The target is a VCBS repeat-containing protein from Bacillota: MQNYYSNPWINYYENYTDNRFNYANRQNTYTIDRQIGDVNGDGVPDIVYLVGDKNQNNFYENIRLMIQDGSTLHWYVVPLYPDYSMAFDAWLFLGSFTGFSSKEIMVSLSVGGSGALTYYYVISFYNNNAEYMLGPEQSADLMQTLKLEVKYMNNYRVLVESSKLNQSYMVDVSDRKEFYEGMVYNSEGKLISPLEGFVIYQPHLYPIKTDGIAPYKLQAQNDIAGTSHADRLGYTVTYWKYDRQSKSWGLDPEYFWVMLG

The starting binder is a 118-residue nanobody (VHH): EVQLVESGGGVVQPGGSLRLSCAASGFTISSYVMAWYRQAAGIERELIASIFGDVAPTYVDSVKGRFTISRDNSENTMYLQMNSLRAEDTGLYYCARFSVGVNGTDYWGQGTLVTVSS

Folding the sequences together gives this model.
Amino acid sequence: MQNYYSNPWINYYENYTDNRFNYANRQNTYTIDRQIGDVNGDGVPDIVYLVGDKNQNNFYENIRLMIQDGSTLHWYVVPLYPDYSMAFDAWLFLGSFTGFSSKEIMVSLSVGGSGALTYYYVISFYNNNAEYMLGPEQSADLMQTLKLEVKYMNNYRVLVESSKLNQSYMVDVSDRKEFYEGMVYNSEGKLISPLEGFVIYQPHLYPIKTDGIAPYKLQAQNDIAGTSHADRLGYTVTYWKYDRQSKSWGLDPEYFWVMLG
Amino acid sequence: EVQLVESGGGVVQPGGSLRLSCAASGFTISSYVMAWYRQAAGIERELIASIFGDVAPTYVDSVKGRFTISRDNSENTMYLQMNSLRAEDTGLYYCARFSVGVNGTDYWGQGTLVTVSS
Repeated sequence: MQNYYSNPWINYYENYTDNRFNYANRQNTYTIDRQIGDVNGDGVPDIVYLVGDKNQNNFYENIRLMIQDGSTLHWYVVPLYPDYSMAFDAWLFLGSFTGFSSKEIMVSLSVGGSGALTYYYVISFYNNNAEYMLGPEQSADLMQTLKLEVKYMNNYRVLVESSKLNQSYMVDVSDRKEFYEGMVYNSEGKLISPLEGFVIYQPHLYPIKTDGIAPYKLQAQNDIAGTSHADRLGYTVTYWKYDRQSKSWGLDPEYFWVMLG
Repeated sequence: EVQLVESGGGVVQPGGSLRLSCAASGFTISSYVMAWYRQAAGIERELIASIFGDVAPTYVDSVKGRFTISRDNSENTMYLQMNSLRAEDTGLYYCARFSVGVNGTDYWGQGTLVTVSS
């Protein structure tokens, strides 16, 4: 097998931007995911591809959408933001978040090798025009509006609360007695000192239909941790609806809970 | 700079075959949607086939089953194998590259003439 990455054309001023003209070092473009659905609103199914240039470490770069209009066969390229166009693993989902019959395009980019960090897009392609309904930096900012707090309480309990929702959960952590006694709690189960846990505000997002009915919502899961990021307590669950008039995501107040894990 | 050079056109009888080539330079052919268009006298150019990455090629109905688009990435060259040629296939055949980040084609070759006549 030949190694295409080495090329003797390099001059000593290192014109690396000229690599575009180096035929010996070409990366192949791969289809990462593919879905079929009406995304431009003309009633004819389109083909949506998530594509990337796979490097020698099985890492995708230059990830972008490629859309073939089912009625005209024309191709459209929808770029992603440059700093948020790389992933080890990625997926594509088509569904209506607006309530119209046309489908939006959701993209997930997993950028952490240990699986922690994931970025998301939700993109409208209505009338063959790309519009970002959710960008890669927005999900954490959106979650911070919940104003989540994780507070240790006496007797092996942790208070998890959202001041936005004026809701809270008291969870029992006594199954961690071996880890907490002498560090968090004294021998009588009283806090040695005030202690707050951690909220991981970059969420994992999942498309979901509550009661099986469109439009899709975003289910958001935010990890919570206790004494350190390694002391995982569980995660919060919230649901978010897209509002067409304000072009923003709103919290569905019917849904807030804490899952232990 | 980007260049596309078509070759392989000629005169052929109905039912015959031709193979067109599009040699590309100045960019990596596998990174773009590449297409063949044809233009008969007095008619606008029509898209007839496209190829991209590892995606299955797409054909207009009038050539489906008769034409095959392909690509050799090591030669940076696209091909169009045309079989069972008909008189209505007569025209100028262009290779084209689709633009990145905008819709449509941004580079064309000069065209190669295909004439199907008895």

The site is a patch of target strands bearing Tyr49, Met66, Gln68, Leu73 and Trp75, bordered by a helix and loop around Tyr23 and Arg26. Initially, the binder's CDR2 lies across the strands, CDR3 meets target Trp75 and Tyr76, and CDR1 reaches the border. Numbering is sequential along each chain, with no antibody scheme. All structures here are models, and the binding outcomes are predictions drawn from them, not measurements.

## Mutant 1: S31N, V100T, G101L

This mutant ranks better than the start and becomes the incumbent. Binder Asn31 only grazes target Thr29, Thr100 brushes target Val77 as valine did, and Leu101 has no steady partner. The pose shifts: binder Phe52 trades target Thr29 for Trp75, and binder Asn103 gains a hydrogen bond to the target backbone while binder Asp54 loses its bonds to target Thr31. The new side chains' own contacts do not explain the gain.

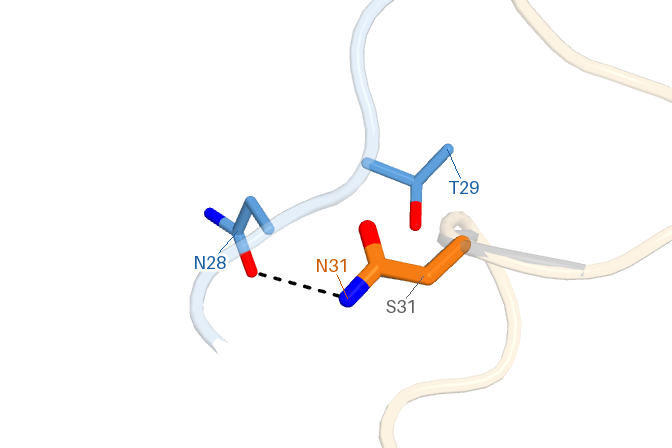
S31N near target Asn28 and Thr29, with the old binder laid onto the new pose (old side chain gray, new orange, target blue). Each close-up shows one of several predicted models, with close polar atoms joined by dashes; the text goes by what most predictions agree on, which may be fewer bonds.

## Mutant 2: T58S, N103G

The pair is predicted to boost binding greatly and is carried forward. Binder Ser58 keeps threonine's hydrogen bond to target Gln68 and rests against Leu73 nearby. Gly103 gives up asparagine's contacts with target Tyr76 and the Val77 backbone, but in the shifted pose binder Thr100 bonds to target Thr29 and packs against Met66. Smaller side chains may let the binder settle more favorably, though neither substitution is tested alone.

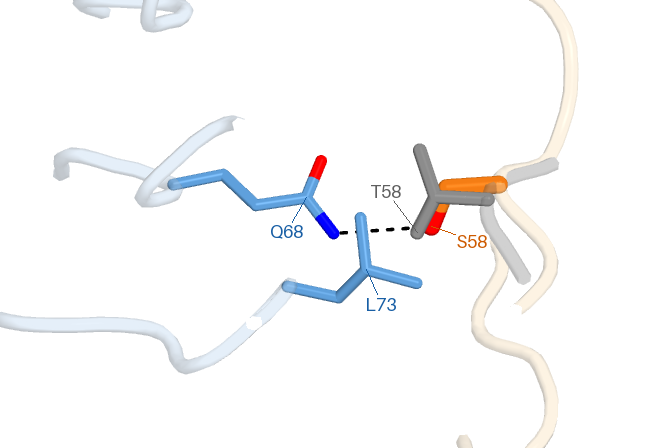
T58S with target Gln68 and Leu73.

## Mutant 3: Y32I, G103F

This one is far inferior by the score. In the incumbent, binder Tyr32 hydrogen-bonds to the backbone of target Ala24 and Asn25, which an isoleucine side chain cannot do. Phe103 adds bulk where glycine skimmed target Val77. Either could hurt, but the mutant cannot be placed reliably, so its contacts are unknown.

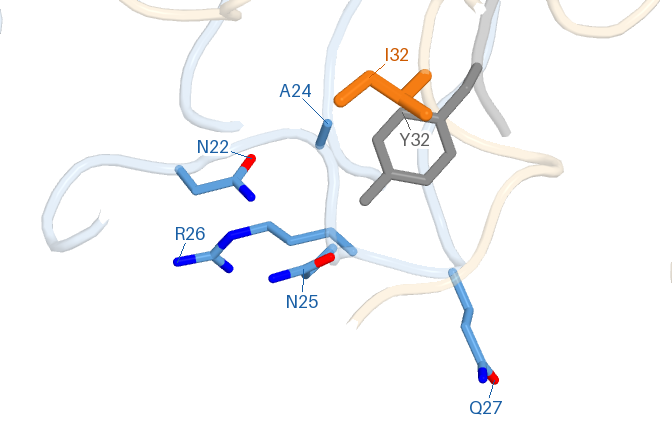
Y32I with target Ala24, Asn25 and Gln27.

## Mutant 4: R97K, L101F, V102I

The triple ranks far worse. Binder Arg97's hydrogen bond to target Asn25 disappears with lysine, suggesting that charge alone is no replacement. Phe101 and Ile102 both pack against target Tyr13, where their predecessors made only light contacts, but the binder moves and its Phe98 leaves target Tyr76 and Val77. The new packing apparently fails to repay those losses.

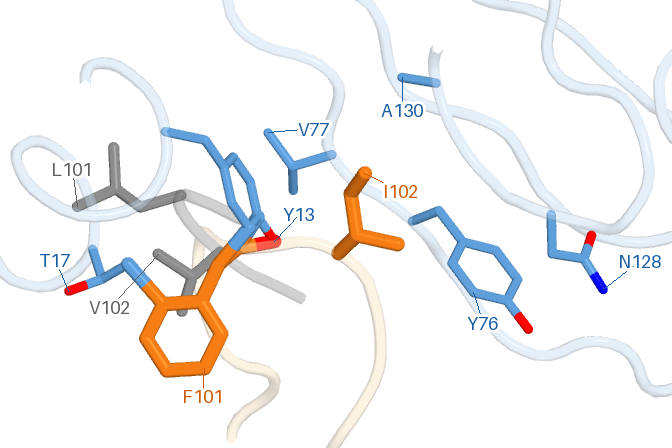
L101F and V102I near target Tyr13, Tyr76 and Val77, with the old binder laid onto the new pose.

## Mutant 5: S58Y, G103L

Predicted binding diminishes sharply, and no dependable pose emerges. Binder Ser58 fits beside target Gln68 and Leu73, whereas tyrosine would carry its hydroxyl much farther out. Leu103 also removes glycine's flexibility. Crowding at either position is plausible.

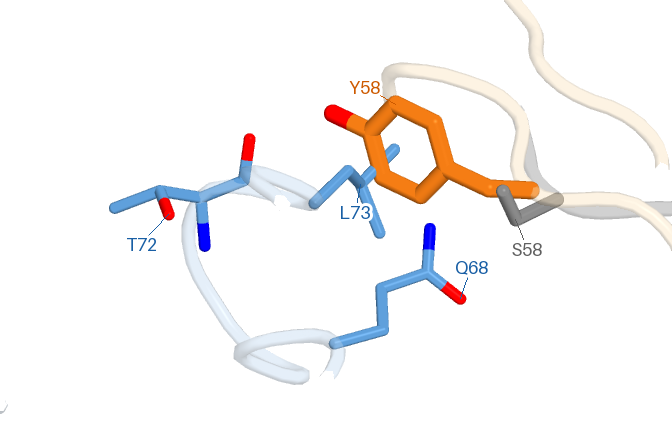
S58Y laid onto the earlier pose, beside target Gln68, Thr72 and Leu73.

## Mutant 6: Y32T, F52V

By the score, the incumbent remains far superior. Binder Phe52 had covered target Tyr49, Met66 and Trp75, a hydrophobic cluster suited to an aromatic ring. Valine offers less surface, and Thr32 is probably too short for tyrosine's bonds to the target backbone. Without a trustworthy mutant pose, both explanations are inferences.

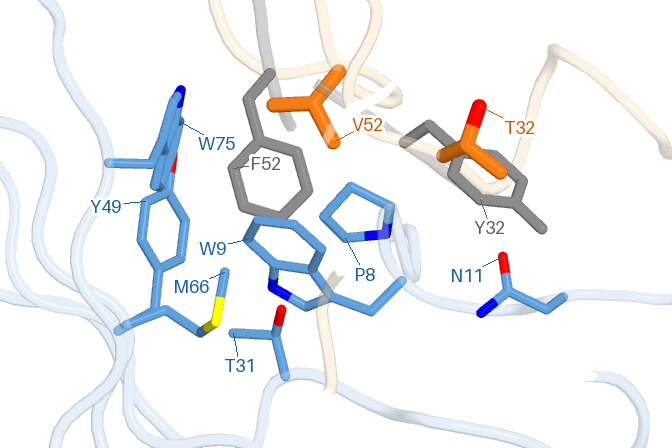
F52V and Y32T with target residues including Tyr49, Met66 and Trp75.

## Mutant 7: R97F, F98Y, S99T

These substitutions rank worse. Binder Phe97 packs against target Tyr23 in place of arginine's bond to Asn25. Tyr98 retains target Trp75 but loses Tyr76 and Val77, while binder position 99 stays peripheral. As the pose shifts, binder Asn31 gains a bond to target Thr29 and binder Thr100 loses one, so the exchange seems to cost CDR3 part of its grip.

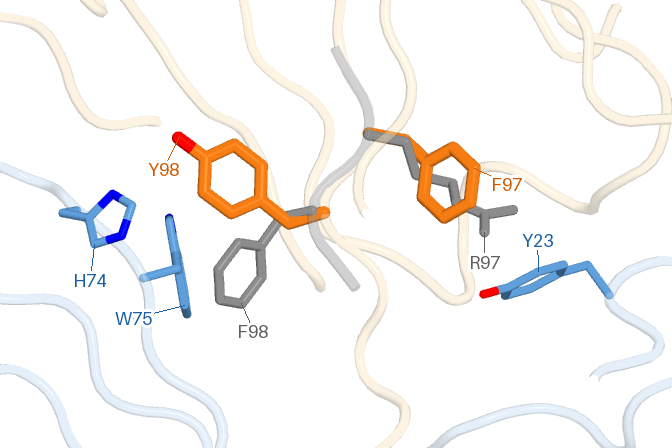
F98Y and R97F near target Tyr23, His74 and Trp75, with the old binder laid onto the new pose.

## Mutant 8: N31Q, V55A

Superior by the score, this mutant becomes the incumbent. Binder Asn31 packed only against target Asn28; glutamine, one methylene longer, also reaches target Gln27 and bonds to the Thr29 backbone. Ala55 surrenders most of valine's packing with target Arg34 and Tyr49. The extra reach is the likelier benefit, although the two changes are not separated.

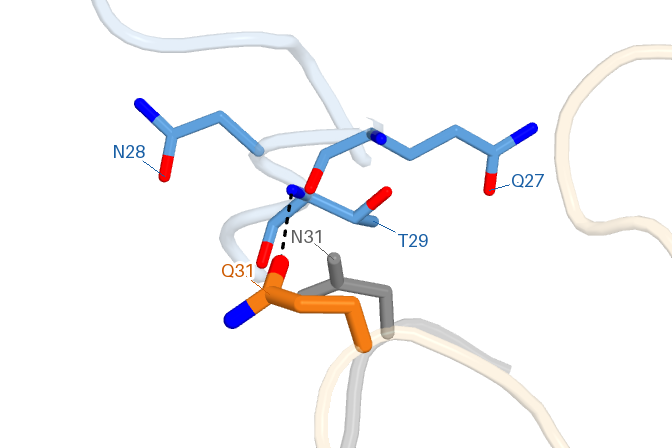
N31Q with target Gln27, Asn28 and Thr29.

## Mutant 9: V33N, S58F

The result ranks far worse and has no reliable pose. Binder Val33 gave target Trp75 a nonpolar neighbor, a role that suits asparagine poorly. Phe58 lacks the hydroxyl that bonded to target Gln68 and, like the earlier tyrosine, may be too large.

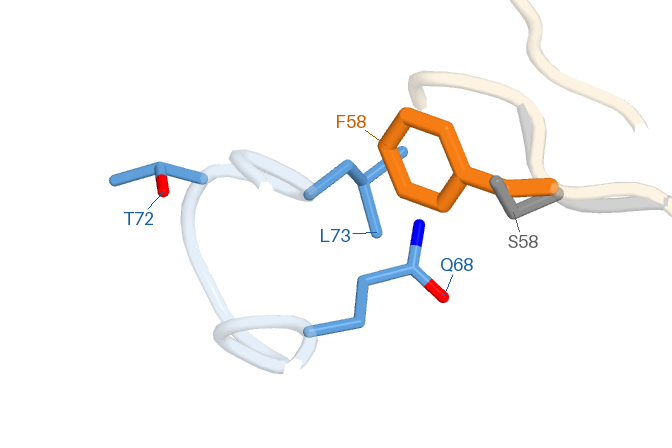
S58F laid onto the earlier pose, beside target Gln68, Thr72 and Leu73.

## Mutant 10: Q31G, F98Q, L101F

Together these are predicted to diminish binding greatly. Binder Gly31 loses glutamine's contacts, and Gln98 keeps only target Trp75 from phenylalanine's partners. Leu101 had engaged target Tyr13, Tyr23 and Arg64; Phe101 instead meets target Arg26, Asn62 and Arg64. The shifted binder also loses Tyr32's bonds to the target backbone, so the disruption spreads beyond the substituted positions.

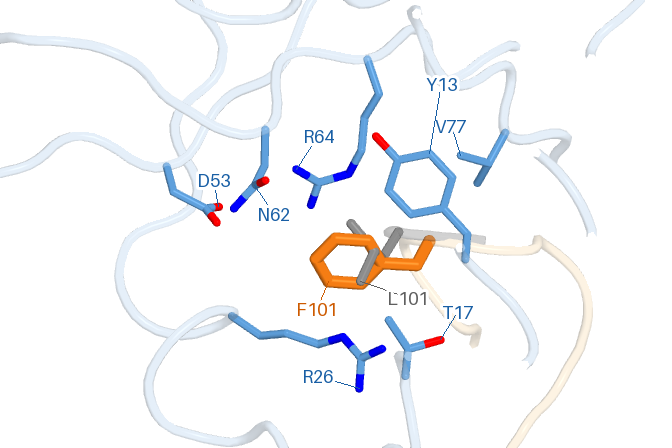
L101F with target Tyr13, Arg26, Asn62 and Arg64.

## Mutant 11: G26Y, T28Y

The double tyrosine mutant is inferior by the score. Both original binder residues merely brushed target Asn25. Tyr26 finds no lasting partner, while Tyr28 packs against target Tyr23 and Arg26. The pose moves and binder Tyr32 loses its bonds to target Ala24 and Asn25, which probably outweighs the added packing.

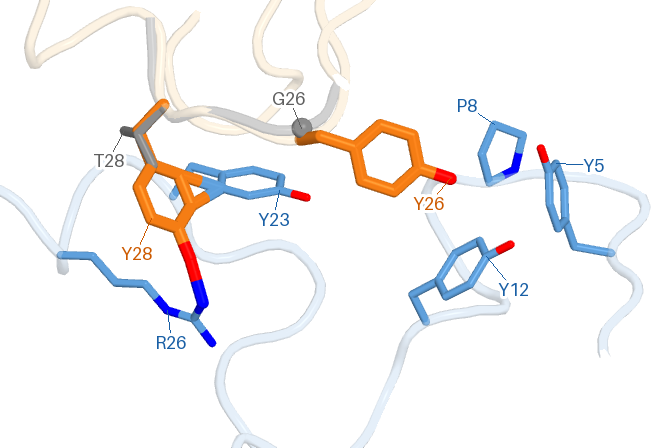
G26Y and T28Y near target Tyr23 and Arg26, with the old binder laid onto the new pose.

## Mutant 12: Y32I, S50L

Here the ranking is far worse, and the binder's placement is uncertain. Binder Ser50 had hydrogen-bonded to target Gln68 and Trp75, and binder Tyr32 to the target backbone. Neither replacement side chain can make such bonds, so two polar anchors are presumably lost at once.

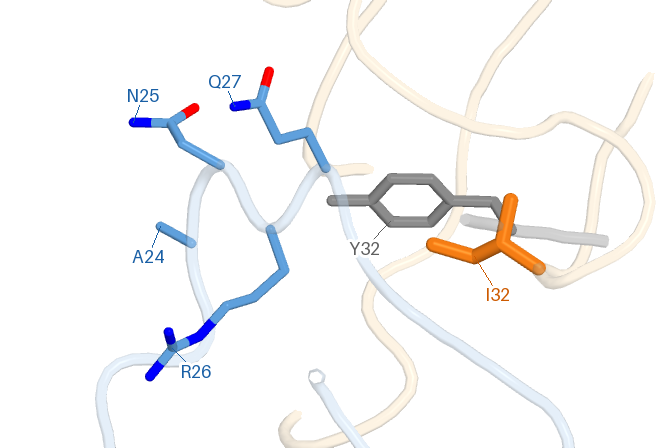
Y32I beside target Ala24 through Gln27.

## Mutant 13: F98W, L101W, V102Y

A steep fall in predicted binding follows. Binder Phe98 already lay along target Trp75 through Val77, and binder Leu101 and Val102 against target Tyr13. Larger aromatics may overfill these spaces, but there is no credible pose to confirm it.

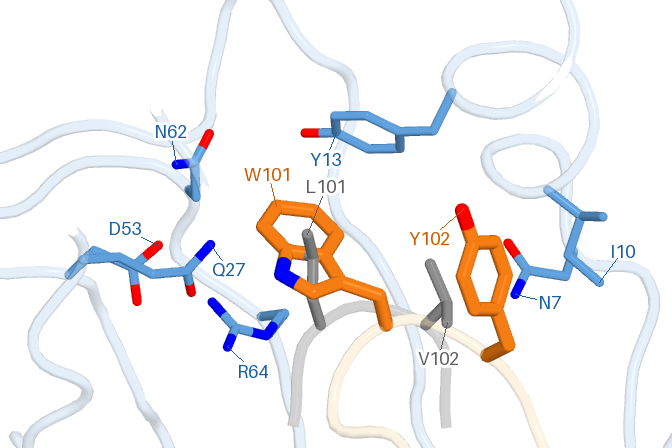
L101W and V102Y with target Tyr13, Gln27 and Arg64.

## Mutant 14: Q31W, Y32D

This pair is far inferior by the score. Binder Trp31 engages target Arg26 through Asn28 but lacks glutamine's bond to Thr29. Asp32 forms a salt bridge with target Arg26 in place of tyrosine's backbone bonds. In the altered pose, binder Arg97 loses target Asn25 and approaches the like-charged Arg26, while binder Phe98 leaves target Trp75. Attractive local contacts seem to come at the expense of the wider fit.

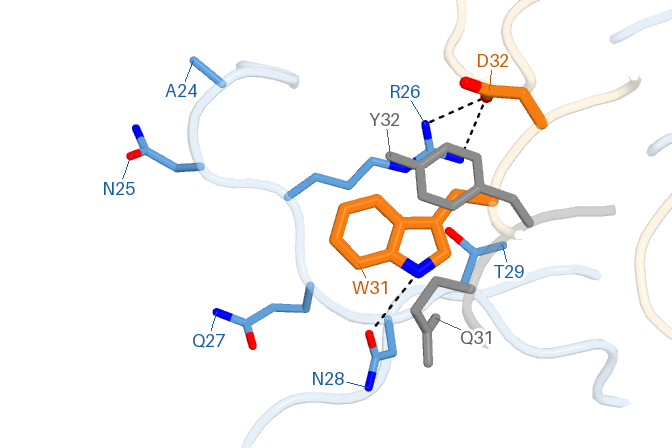
Q31W and Y32D with target Ala24 through Thr29.

## Mutant 15: F98Q, L101D

The mutant ranks far worse than the incumbent. Binder Gln98 again holds only target Trp75. Asp101 just grazes target Val77, abandoning leucine's packing without forming a salt bridge to target Arg64. The binder shifts and its Gln31 and Tyr32 lose bonds too, suggesting that nonpolar CDR3 packing helps position CDR1.

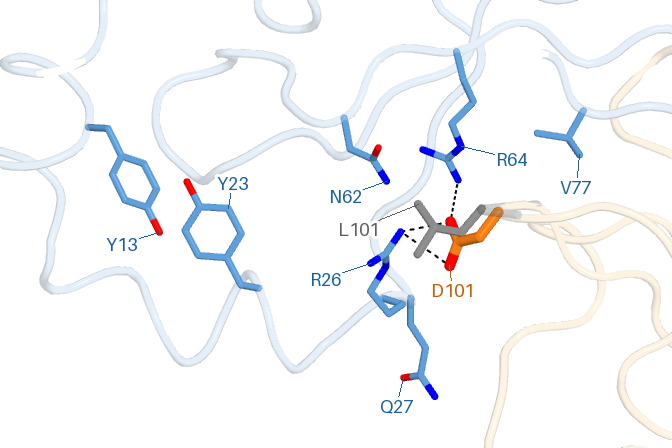
L101D with target Tyr13, Tyr23, Arg64 and Val77.

## The resulting design

Mutant 8 is the overall best, carrying S31Q, V55A, T58S, V100T, G101L and N103G: EVQLVESGGGVVQPGGSLRLSCAASGFTISQYVMAWYRQAAGIERELIASIFGDAAPSYVDSVKGRFTISRDNSENTMYLQMNSLRAEDTGLYYCARFSTLVGGTDYWGQGTLVTVSS

It ranks far better than the start, with moderate confidence in its predicted interface.

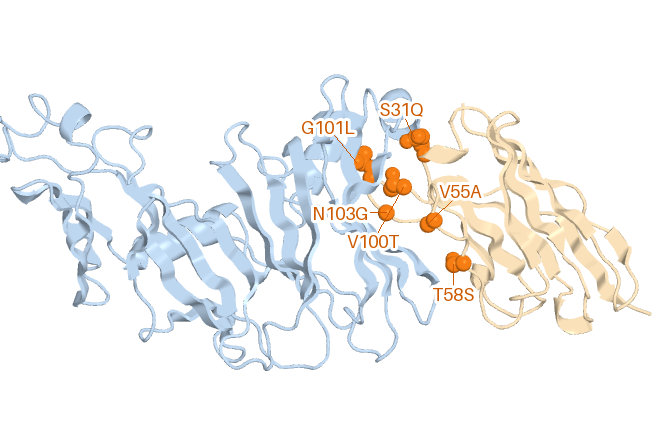
The final complex, with the target pale blue, the binder pale orange and the changed side chains as orange spheres.

On the target's strands, the predictions favor nonpolar packing: binder Phe52, Phe98 and Val33 around target Trp75, and framework Leu47 and Val60 against target Leu73. Small hydroxyl side chains at binder positions 50 and 58 suit target Gln68.

Along target residues 24 to 29, they favor hydrogen bonds from binder Gln31, Tyr32, Arg97 and Thr100. In CDR3, medium aliphatic residues at 101 and 102 cover target Tyr13, with glycine following at 103.

They disfavor replacing binder Tyr32, Arg97 or Phe98, adding bulk at 58 or 103, and putting aromatics or aspartate at 101, although all of this evidence comes from combined substitutions. New contacts tend not to pay when they displace these anchors.